# A Nanobody at the Helical Surface of a UPF0235 Protein

The target was the UPF0235 protein BN140_2307 from Methanomicrobiales: MESYADAVTETGSGVTILLDVTAGARRTSFPAGYNEWRKSIRCQVAAPAVDGKANRAIIDLIAETFGVSRADVSIISGHTSTSKTVAISGLSKPEILKLLSASGA

The starting binder was a nanobody of 113 residues: DVQLQASGGGSVQAGGSLRLSCVASQNISEFKWMGWYRQVPGSQRERVALIGGDFVIYAGSVEGRFTISRDNAKNSIYLQMNNLKPEDSAVYYCRALKKGAYWGQGTQVTVSS

Modelled complex:
């Protein structure tokens, strides 16, 4: 049974989420599955991994999925890595988990 | 694509009530969530309430006063706004997420003291 909870950590102003990112994918998709070994949520963006394009697409996709503004979303680690940590302000962990379950299969 | 049409805005005195409606052009059971946002001039749009299949999320400033609901048969969501305050004055927007996010047109809510 899949559990996103281990990828989501409560912070003082929101949450952080661990992502396993595929750039240059055929389709943009989030959540796109769960990596149990890395405790991370798969994320696919069509944008290529060049000149920050994939990172901007990830921020847009995350903000859209959770119904927050781009200003509420930042990549706090893994800028050049497929393993990324994203901070989201303005939502609690239970709210994030509810939105993830509505967005996933 | 998805079209969203919001209505029900208007003017009311503080303490009053209004009910907003948003009608979608597609079956709303297909959406991941729908919701209401509001914007005052010079500020970002802020989330007011979201509704999904089995959850509701409210902004702290409206919890206990506003109620979001959905009617799948009418392809609509609603926002019942009670005990309105002047700081609730804003343009209210309906939003829906399917594969991407869609915005409706705004409806003005004005609360006078």
């Amino acid at each position: 049974m899949e559990s996103y909870a281990d990828a989501v950590t409560e912070t003082g102003s929101g949450v952080t989420i661990l992502l396993d990112v595929t750039a240059g994918a055929r389709r943009t998709s989030f959540p796109a599955g769960y990596n149990e070994w890395r405790k991370s949520i798969r994320c696919q963006v069509a944008a290529p991994a060049v000149d920050g394009k994939a990172n901007r697409a990830i921020i847009d996709l995350i903000a859209e999925t959770f119904g927050v503004s781009r200003a509420d979303v930042s990549i706090i680690s893994g800028h050049t890595s497929t393993s990324k940590t994203v901070a989201i302000s303005g939502l609690s962990k239970p709210e994030i988990l509810k939105l993830l379950s509505a967005s996933g299969a | 694509d998805v079209q969203l049409q919001a209505s029900g805005g208007g003017s009311v005195q503080a303490g009053g009530s209004l009910r907003l409606s948003c009608v979608a052009s597609q079956n709303i059971s297909e959406f991941k969530w729908m919701g209401w946002y509001r914007q005052v001039p010079g500020s970002q749009r802020e989330r007011v309430a979201l509704i999904g299949g089995d959850f509701v999320i409210y902004a702290g400033s409206v919890e206990g006063r506003f109620t979001i609901s959905r009617d799948n048969a009418k392809n609509s969501i609603y926002l019942q706004m009670n005990n309105l305050k002047p700081e609730d004055s804003a343009v209210y927007y309906c939003r829906a997420l399917k594969k991407g996010a869609y915005w409706g047109q705004g409806t003005q809510v004005t609360v006078s003291s």

The site comprised two helical stretches of the target, one bearing Glu64, Thr65 and Phe66, the other Glu95, Lys98 and Leu99. Loops supplied Phe30, Pro31, Gly67, Val68, Gly90, Leu91 and Ala102 to Gly104. All structures and binding effects described here were computed, not measured. Residues are numbered sequentially along each chain, without an antibody numbering scheme.

At the outset, the binder's Trp33, Tyr37 and Arg47 hydrogen-bonded to the target backbone at Thr65, Gly67 and Gly90, respectively. Its CDR2 loop lay along the helix bearing Leu99, and CDR3 faced the other helix. Each round applied one or more swaps to the template, the best design so far.

## CDR1 and CDR3 around the target's Thr65

Round 1 changed lysine 32 to arginine in CDR1, and predicted affinity increased. The lysine had rested against the target's Ser103, whereas the arginine hydrogen-bonded to the backbone of the target's Phe30. Its longer reach and multiple donors probably suited an exposed carbonyl. This variant became the template.

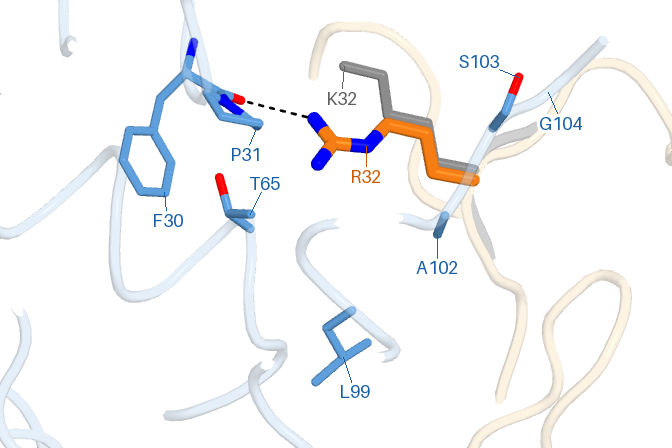
Lysine 32 to arginine near the target's Phe30 and Ser103, with the old side chain gray, the new one orange and target residues blue. In every panel, a dashed line is a polar contact in that particular model; the text counts only contacts that most of the models share.

Round 2 swapped glycine 100 to serine in CDR3, with a strongly negative predicted effect. The glycine had only grazed the target's Glu64, yet the variant could not be placed reliably. Glycine permits backbone angles that other residues disfavor, and the loop may have depended on them.

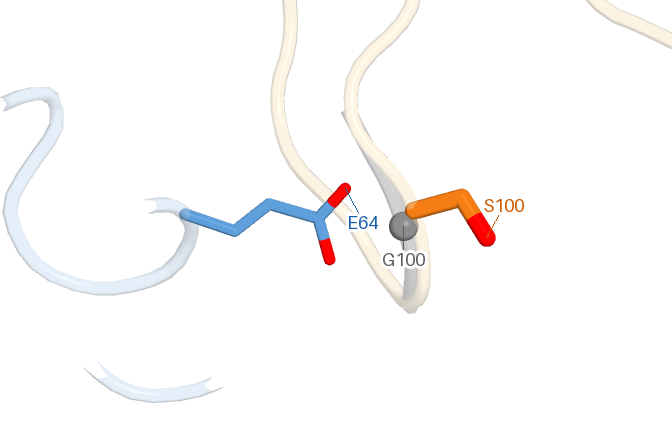
Glycine 100 to serine beside the target's Glu64, with the variant overlaid on the earlier pose.

Changing tryptophan 33 to arginine in round 3 made predicted affinity decrease sharply. The tryptophan had hydrogen-bonded to the target's Thr65 backbone while covering its Gly67 and Leu99, and no dependable arrangement emerged without it. Arginine can donate hydrogen bonds, but presumably could not replace the broad aromatic face.

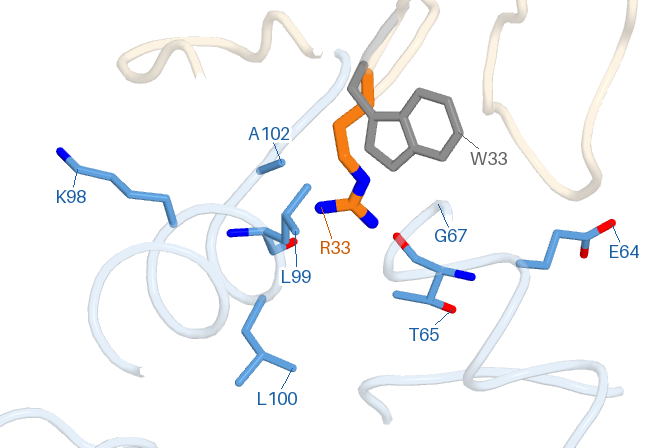
Tryptophan 33 to arginine near the target's Thr65, Gly67 and Leu99, superposed on the earlier pose.

In round 4, arginine 95 to serine in CDR3 was inferior by the score. The arginine had brushed the target's Glu64 and Gly67, and the serine made no lasting contact. Attraction to the acidic Glu64 may have been lost, though such faint contacts did not establish a cause.

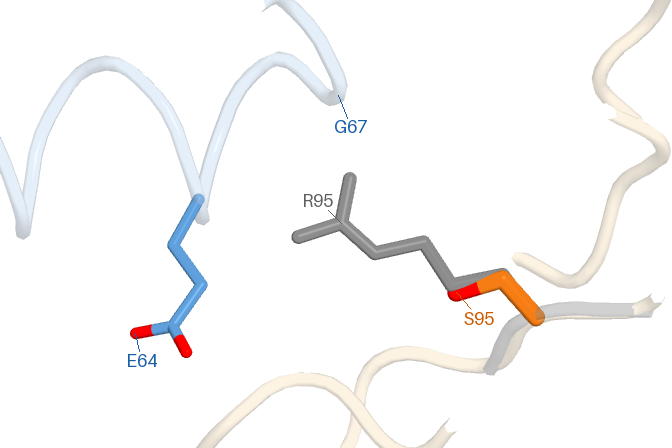
Arginine 95 to serine beside the target's Glu64 and Gly67.

Round 5 took alanine 101 to glutamine, also in CDR3, and the predicted effect was negative. In the template, the alanine lay against the target's Glu64 and hydrogen-bonded to it through the binder's backbone. Glutamine kept the contact without the bond, perhaps because its bulk nudged the main chain away.

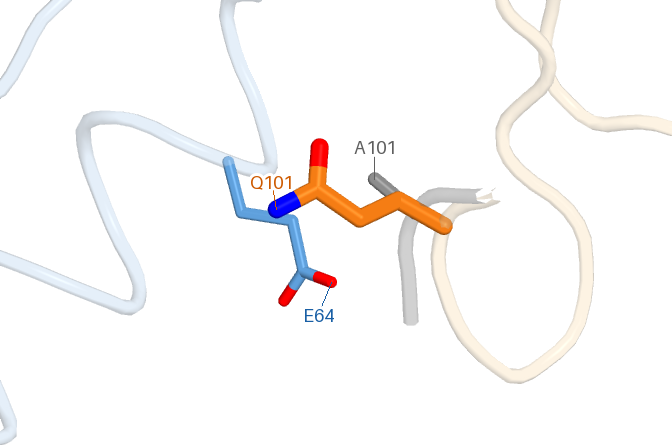
Alanine 101 to glutamine at the target's Glu64.

With leucine 97 to isoleucine in round 6, predicted affinity decreased steeply. This CDR3 leucine had nestled against the target's Glu64 and Thr65, while the variant found no convincing placement. The two residues are isomers, so the likely problem was shape: isoleucine branches closer to the backbone.

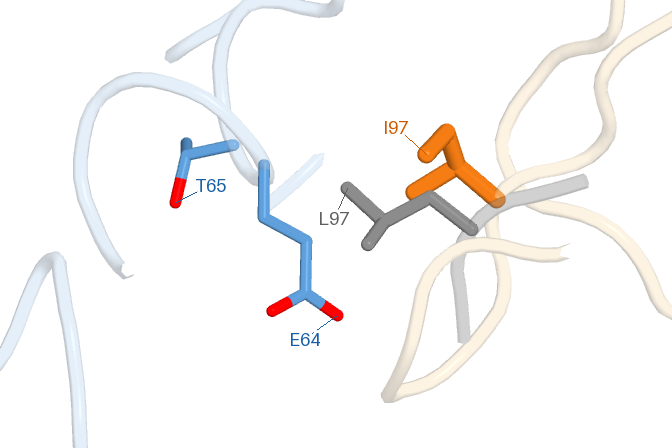
Leucine 97 to isoleucine next to the target's Glu64 and Thr65.

## CDR2 and the loops beside it

Round 7 changed glycine 52 to proline in CDR2, and the result was superior by the score. The glycine had made no consistent contact, but proline met the target's Leu99. The binder's Phe55 meanwhile left the target's Leu99 and Ala102 and gained contact with its Glu95. A compact nonpolar ring plausibly suited the leucine and may have stiffened the loop. Pro52 joined Arg32 in the template.

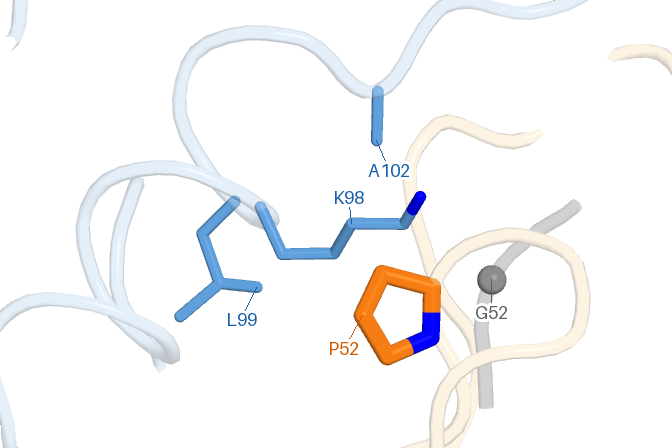
Glycine 52 to proline near the target's Lys98, Leu99 and Ala102.

Round 8 combined serine 29 to valine, arginine 32 to tyrosine and proline 52 to tryptophan, for a large decrease in predicted affinity. The serine had only skimmed the target's tail, but the arginine had bonded to its Phe30 and the proline had touched its Leu99. The variant's position was left uncertain. Two new aromatic rings may have crowded the interface, although no single swap could be blamed.

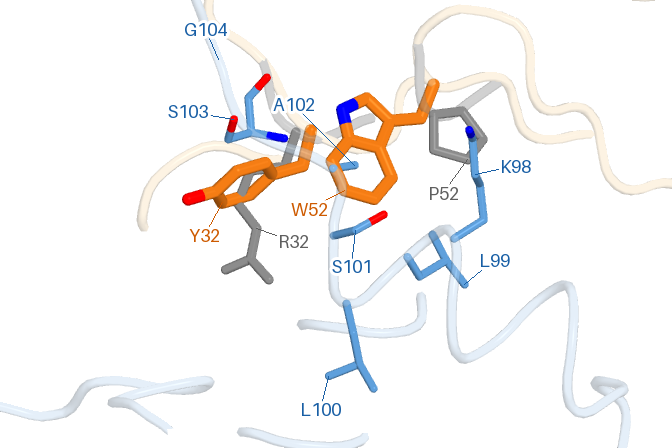
Arginine 32 to tyrosine and proline 52 to tryptophan along the target's Lys98 to Gly104, overlaid on the earlier pose.

Round 9 tried glycine 100 to threonine, and the predicted effect was strongly negative. The faint contact with the target's Glu64 vanished and the binder shifted. Its Arg32 gained a salt bridge to Glu64, while its Trp33 bonded to that residue's backbone and met the target's Phe66. However, the hydrogen bonds to the target backbone at Phe30, Thr65 and Gly67 were all lost, and the new contacts apparently did not compensate.

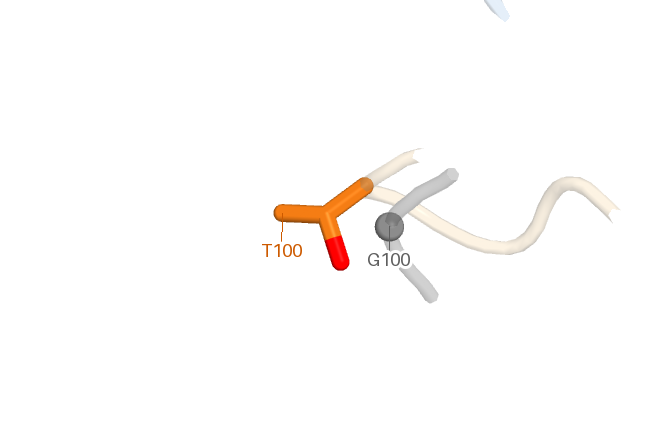
Glycine 100 to threonine, with the old binder laid onto the new pose and no target residue close enough to draw.

Round 10 brought together arginine 32 to lysine, proline 52 to serine and isoleucine 57 to valine in CDR2. The design was far inferior by the score. Lysine returned to the target's Ser103 without the Phe30 bond. Serine only brushed the target's Leu99, and valine kept the target's Glu95 but lost Leu99. The binder's Phe55 regained that leucine, yet thinner nonpolar cover and the missing bond probably outweighed this.

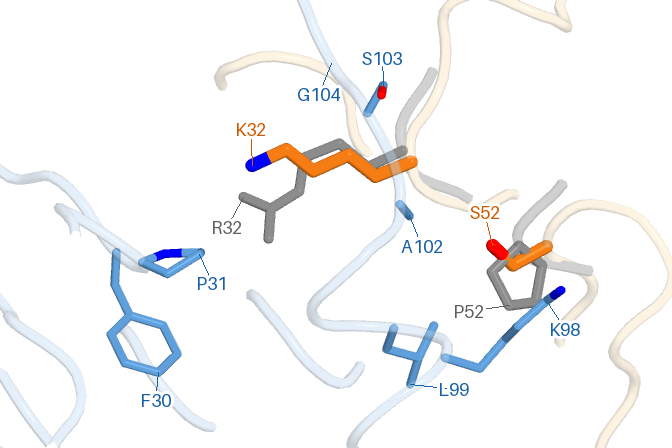
Arginine 32 to lysine and proline 52 to serine near the target's Phe30, Leu99 and Ser103.

When round 11 swapped glycine 100 to isoleucine, predicted affinity decreased greatly. The position now grazed the target's Ser69 instead of Glu64, and the binder shifted, trading the same contacts as with threonine. Similar behavior from polar and nonpolar residues suggested a problem of space or backbone geometry.

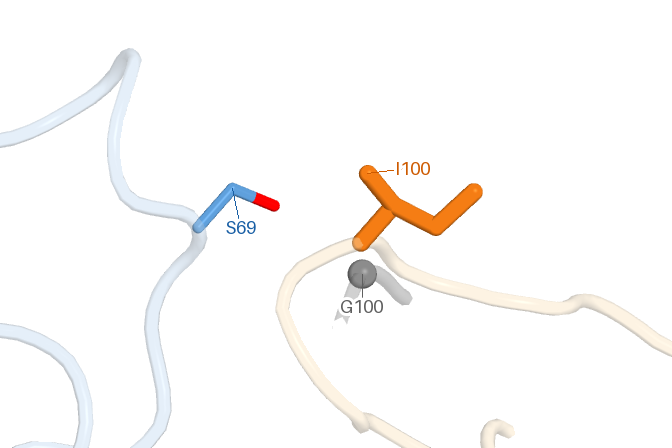
Glycine 100 to isoleucine near the target's Ser69, with the old binder laid onto the new pose.

## The target's tail and the neighboring helices

Round 12 joined serine 29 to proline, glutamate 30 to aspartate and leucine 97 to asparagine, with a negative predicted effect. The two CDR1 positions stayed in light contact with the target's tail. Asparagine exchanged the leucine's fit against the target's Glu64 and Thr65 for a hydrogen bond to the Glu64 backbone, and the binder's Arg32 came against Thr65. Losing the leucine's shape was a plausible cost, but was not isolated.

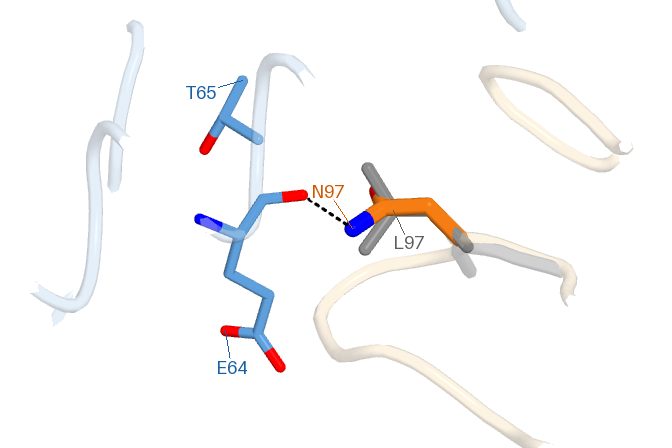
Leucine 97 to asparagine at the target's Glu64 and Thr65.

In round 13, arginine 32 to tyrosine on its own was inferior by the score. The ring lay against the target's Ala102 and Ser103 instead of bonding to its Phe30, and the binder's Ala101 lost its bond to the target's Glu64. As with lysine, resting on the tail seemed a poorer use of this position.

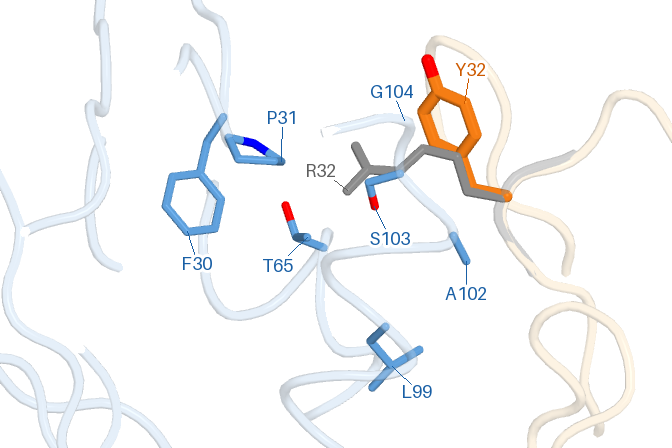
Arginine 32 to tyrosine near the target's Phe30, Ala102 and Ser103.

Round 14 changed proline 52 to phenylalanine, and predicted affinity decreased markedly. The larger ring reached the target's Glu95 and Lys98 as well as Leu99. The binder's Arg32 gained a bond to the Leu99 backbone, and its Phe55 met the target's Pro94. But the binder's Arg47 lost its bond to the target's Gly90, and its Ile57 lost Leu99. The ring seemingly won contacts at its neighbors' expense.

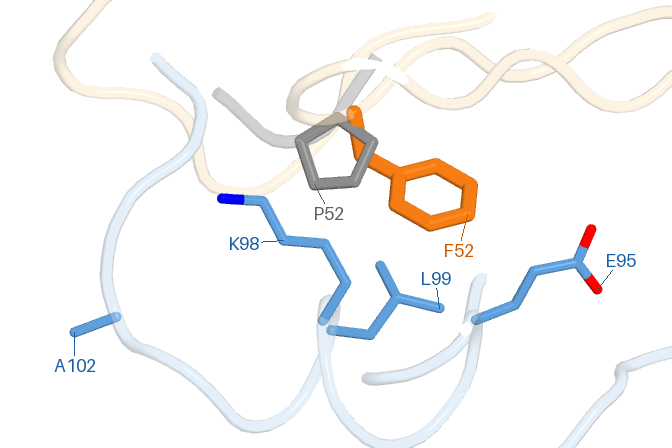
Proline 52 to phenylalanine against the target's Glu95, Lys98 and Leu99.

Round 15 combined serine 29 to tyrosine, tryptophan 33 to tyrosine and glycine 100 to valine. The predicted effect was negative. Tyr29 formed a main-chain hydrogen bond with the target's Ala105. Tyr33 kept the bond to the target's Thr65 and the contact with its Leu99, and now bonded to its Gly67, while Val100 grazed Glu64 as glycine had. The binder's Leu50 met the target's Leu99 and its Arg95 bonded to the Glu64 backbone, but its Leu97 lost Glu64. The decline was milder than for the lone swaps at position 100, for reasons this combination could not separate.

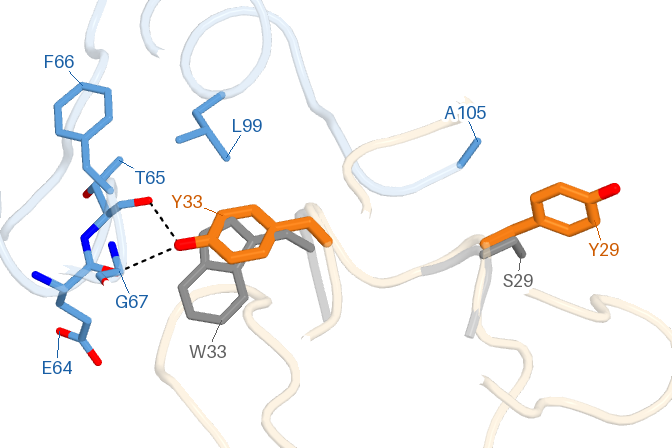
Tryptophan 33 to tyrosine and serine 29 to tyrosine, with the target's Thr65, Gly67, Leu99 and Ala105.

Round 16 tested glutamate 30 to aspartate alone, and predicted affinity was essentially unchanged. The glutamate had skimmed the target's Gly104 and Ala105, the aspartate only Gly104. The binder's Ala101 also lost its bond to the target's Glu64, so that bond was apparently not decisive by itself. The template was retained.

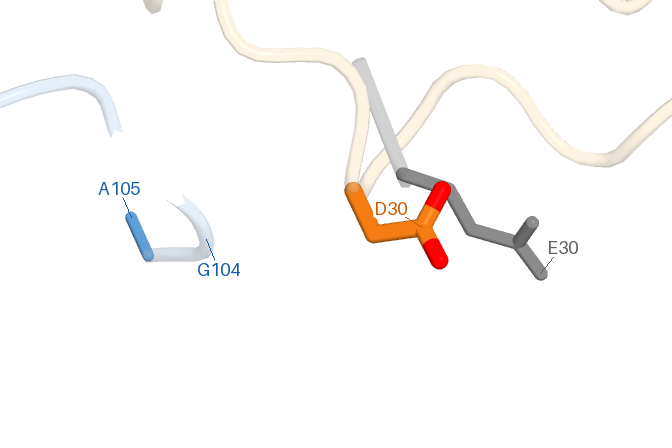
Glutamate 30 to aspartate beside the target's Gly104 and Ala105.

Phenylalanine 31 to isoleucine, the CDR1 swap of round 17, was far inferior by the score. The phenylalanine had scarcely met the target's Ser103 and Gly104, yet the variant had no trustworthy placement. The contacts did not explain this; the ring may have supported the loop carrying the binder's Arg32 and Trp33.

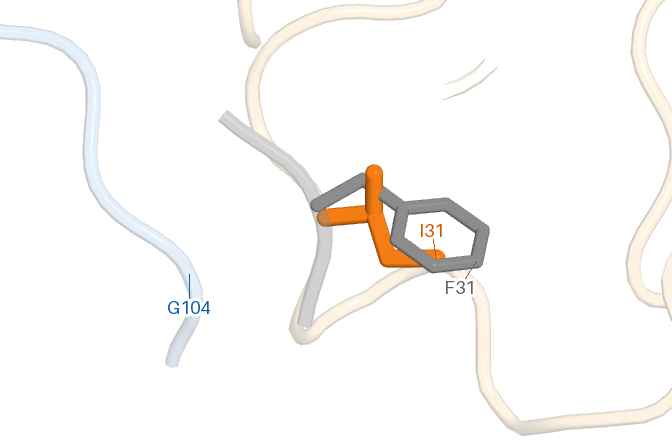
Phenylalanine 31 to isoleucine near the target's Gly104, superposed on the earlier pose.

Round 18 combined glutamate 30 to aspartate with lysine 99 to aspartate and alanine 101 to serine in CDR3. Predicted affinity increased. Asp30 stayed lightly on the target's tail, Asp99 gave up the lysine's faint contact with the target's Glu64, and Ser101 preserved both of alanine's interactions with that glutamate. In the starting design, the lysine had sat near the target's Arg27, so relief of charge repulsion was one possibility. Asp30 alone had been neutral, which pointed toward the CDR3 pair without distinguishing between them. All three swaps were kept.

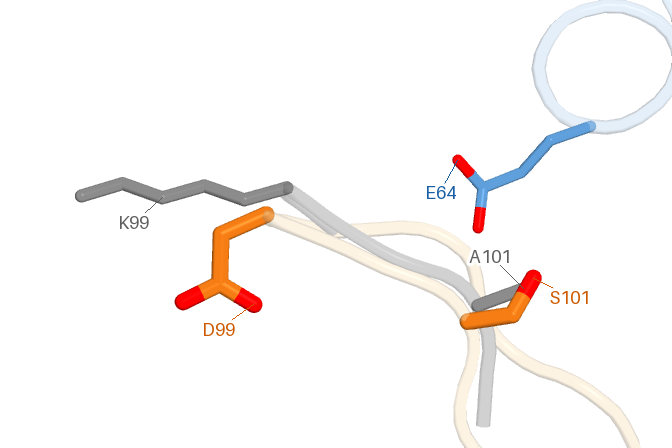
Alanine 101 to serine and lysine 99 to aspartate near the target's Glu64.

## The assembled interface

The best design carried Asp30, Arg32, Pro52, Asp99 and Ser101. It was far superior to the start by the score, and its interface was predicted with confidence.

Its sequence was: DVQLQASGGGSVQAGGSLRLSCVASQNISDFRWMGWYRQVPGSQRERVALIPGDFVIYAGSVEGRFTISRDNAKNSIYLQMNNLKPEDSAVYYCRALKDGSYWGQGTQVTVSS

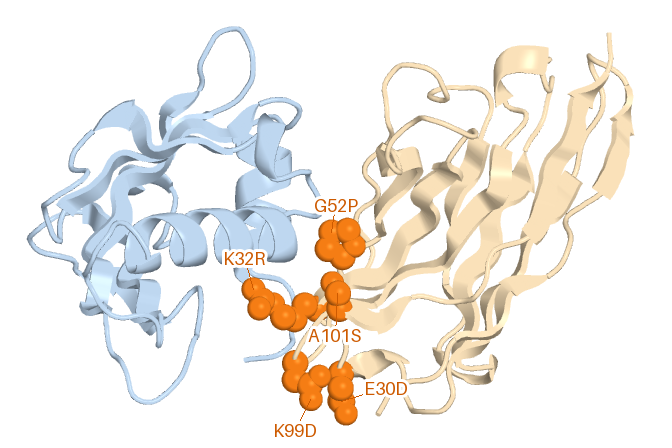
The whole final complex, with the target pale blue, the binder pale orange and side chains that differ from the start as orange spheres.

## What the target wants from a binder

The predictions favored hydrogen bonds to the target's exposed backbone. Arginine at binder position 32 reached Phe30, and tryptophan at 33 bonded to Thr65 while covering Gly67 and Leu99. The framework residues Tyr37 and Arg47, never varied, bonded to the target's Gly67 and Gly90.

Along the helix bearing the target's Leu99, the models preferred a compact proline at binder position 52, with Phe55 and Ile57 supplying nonpolar surface. Facing the target's Glu64 and Thr65, they favored leucine at 97, arginine at 95 and a small residue at 101. Aspartate at 99 belonged to the best combination, and either acidic residue served at 30.

The predictions argued against replacing the binder's Gly100 or Phe31, despite their faint contacts. They also disfavored lysine or tyrosine at 32, arginine at 33, a large aromatic ring at 52, isoleucine at 97 and glutamine at 101. Added contacts did not pay in these models when they displaced the existing hydrogen bonds to the target's backbone.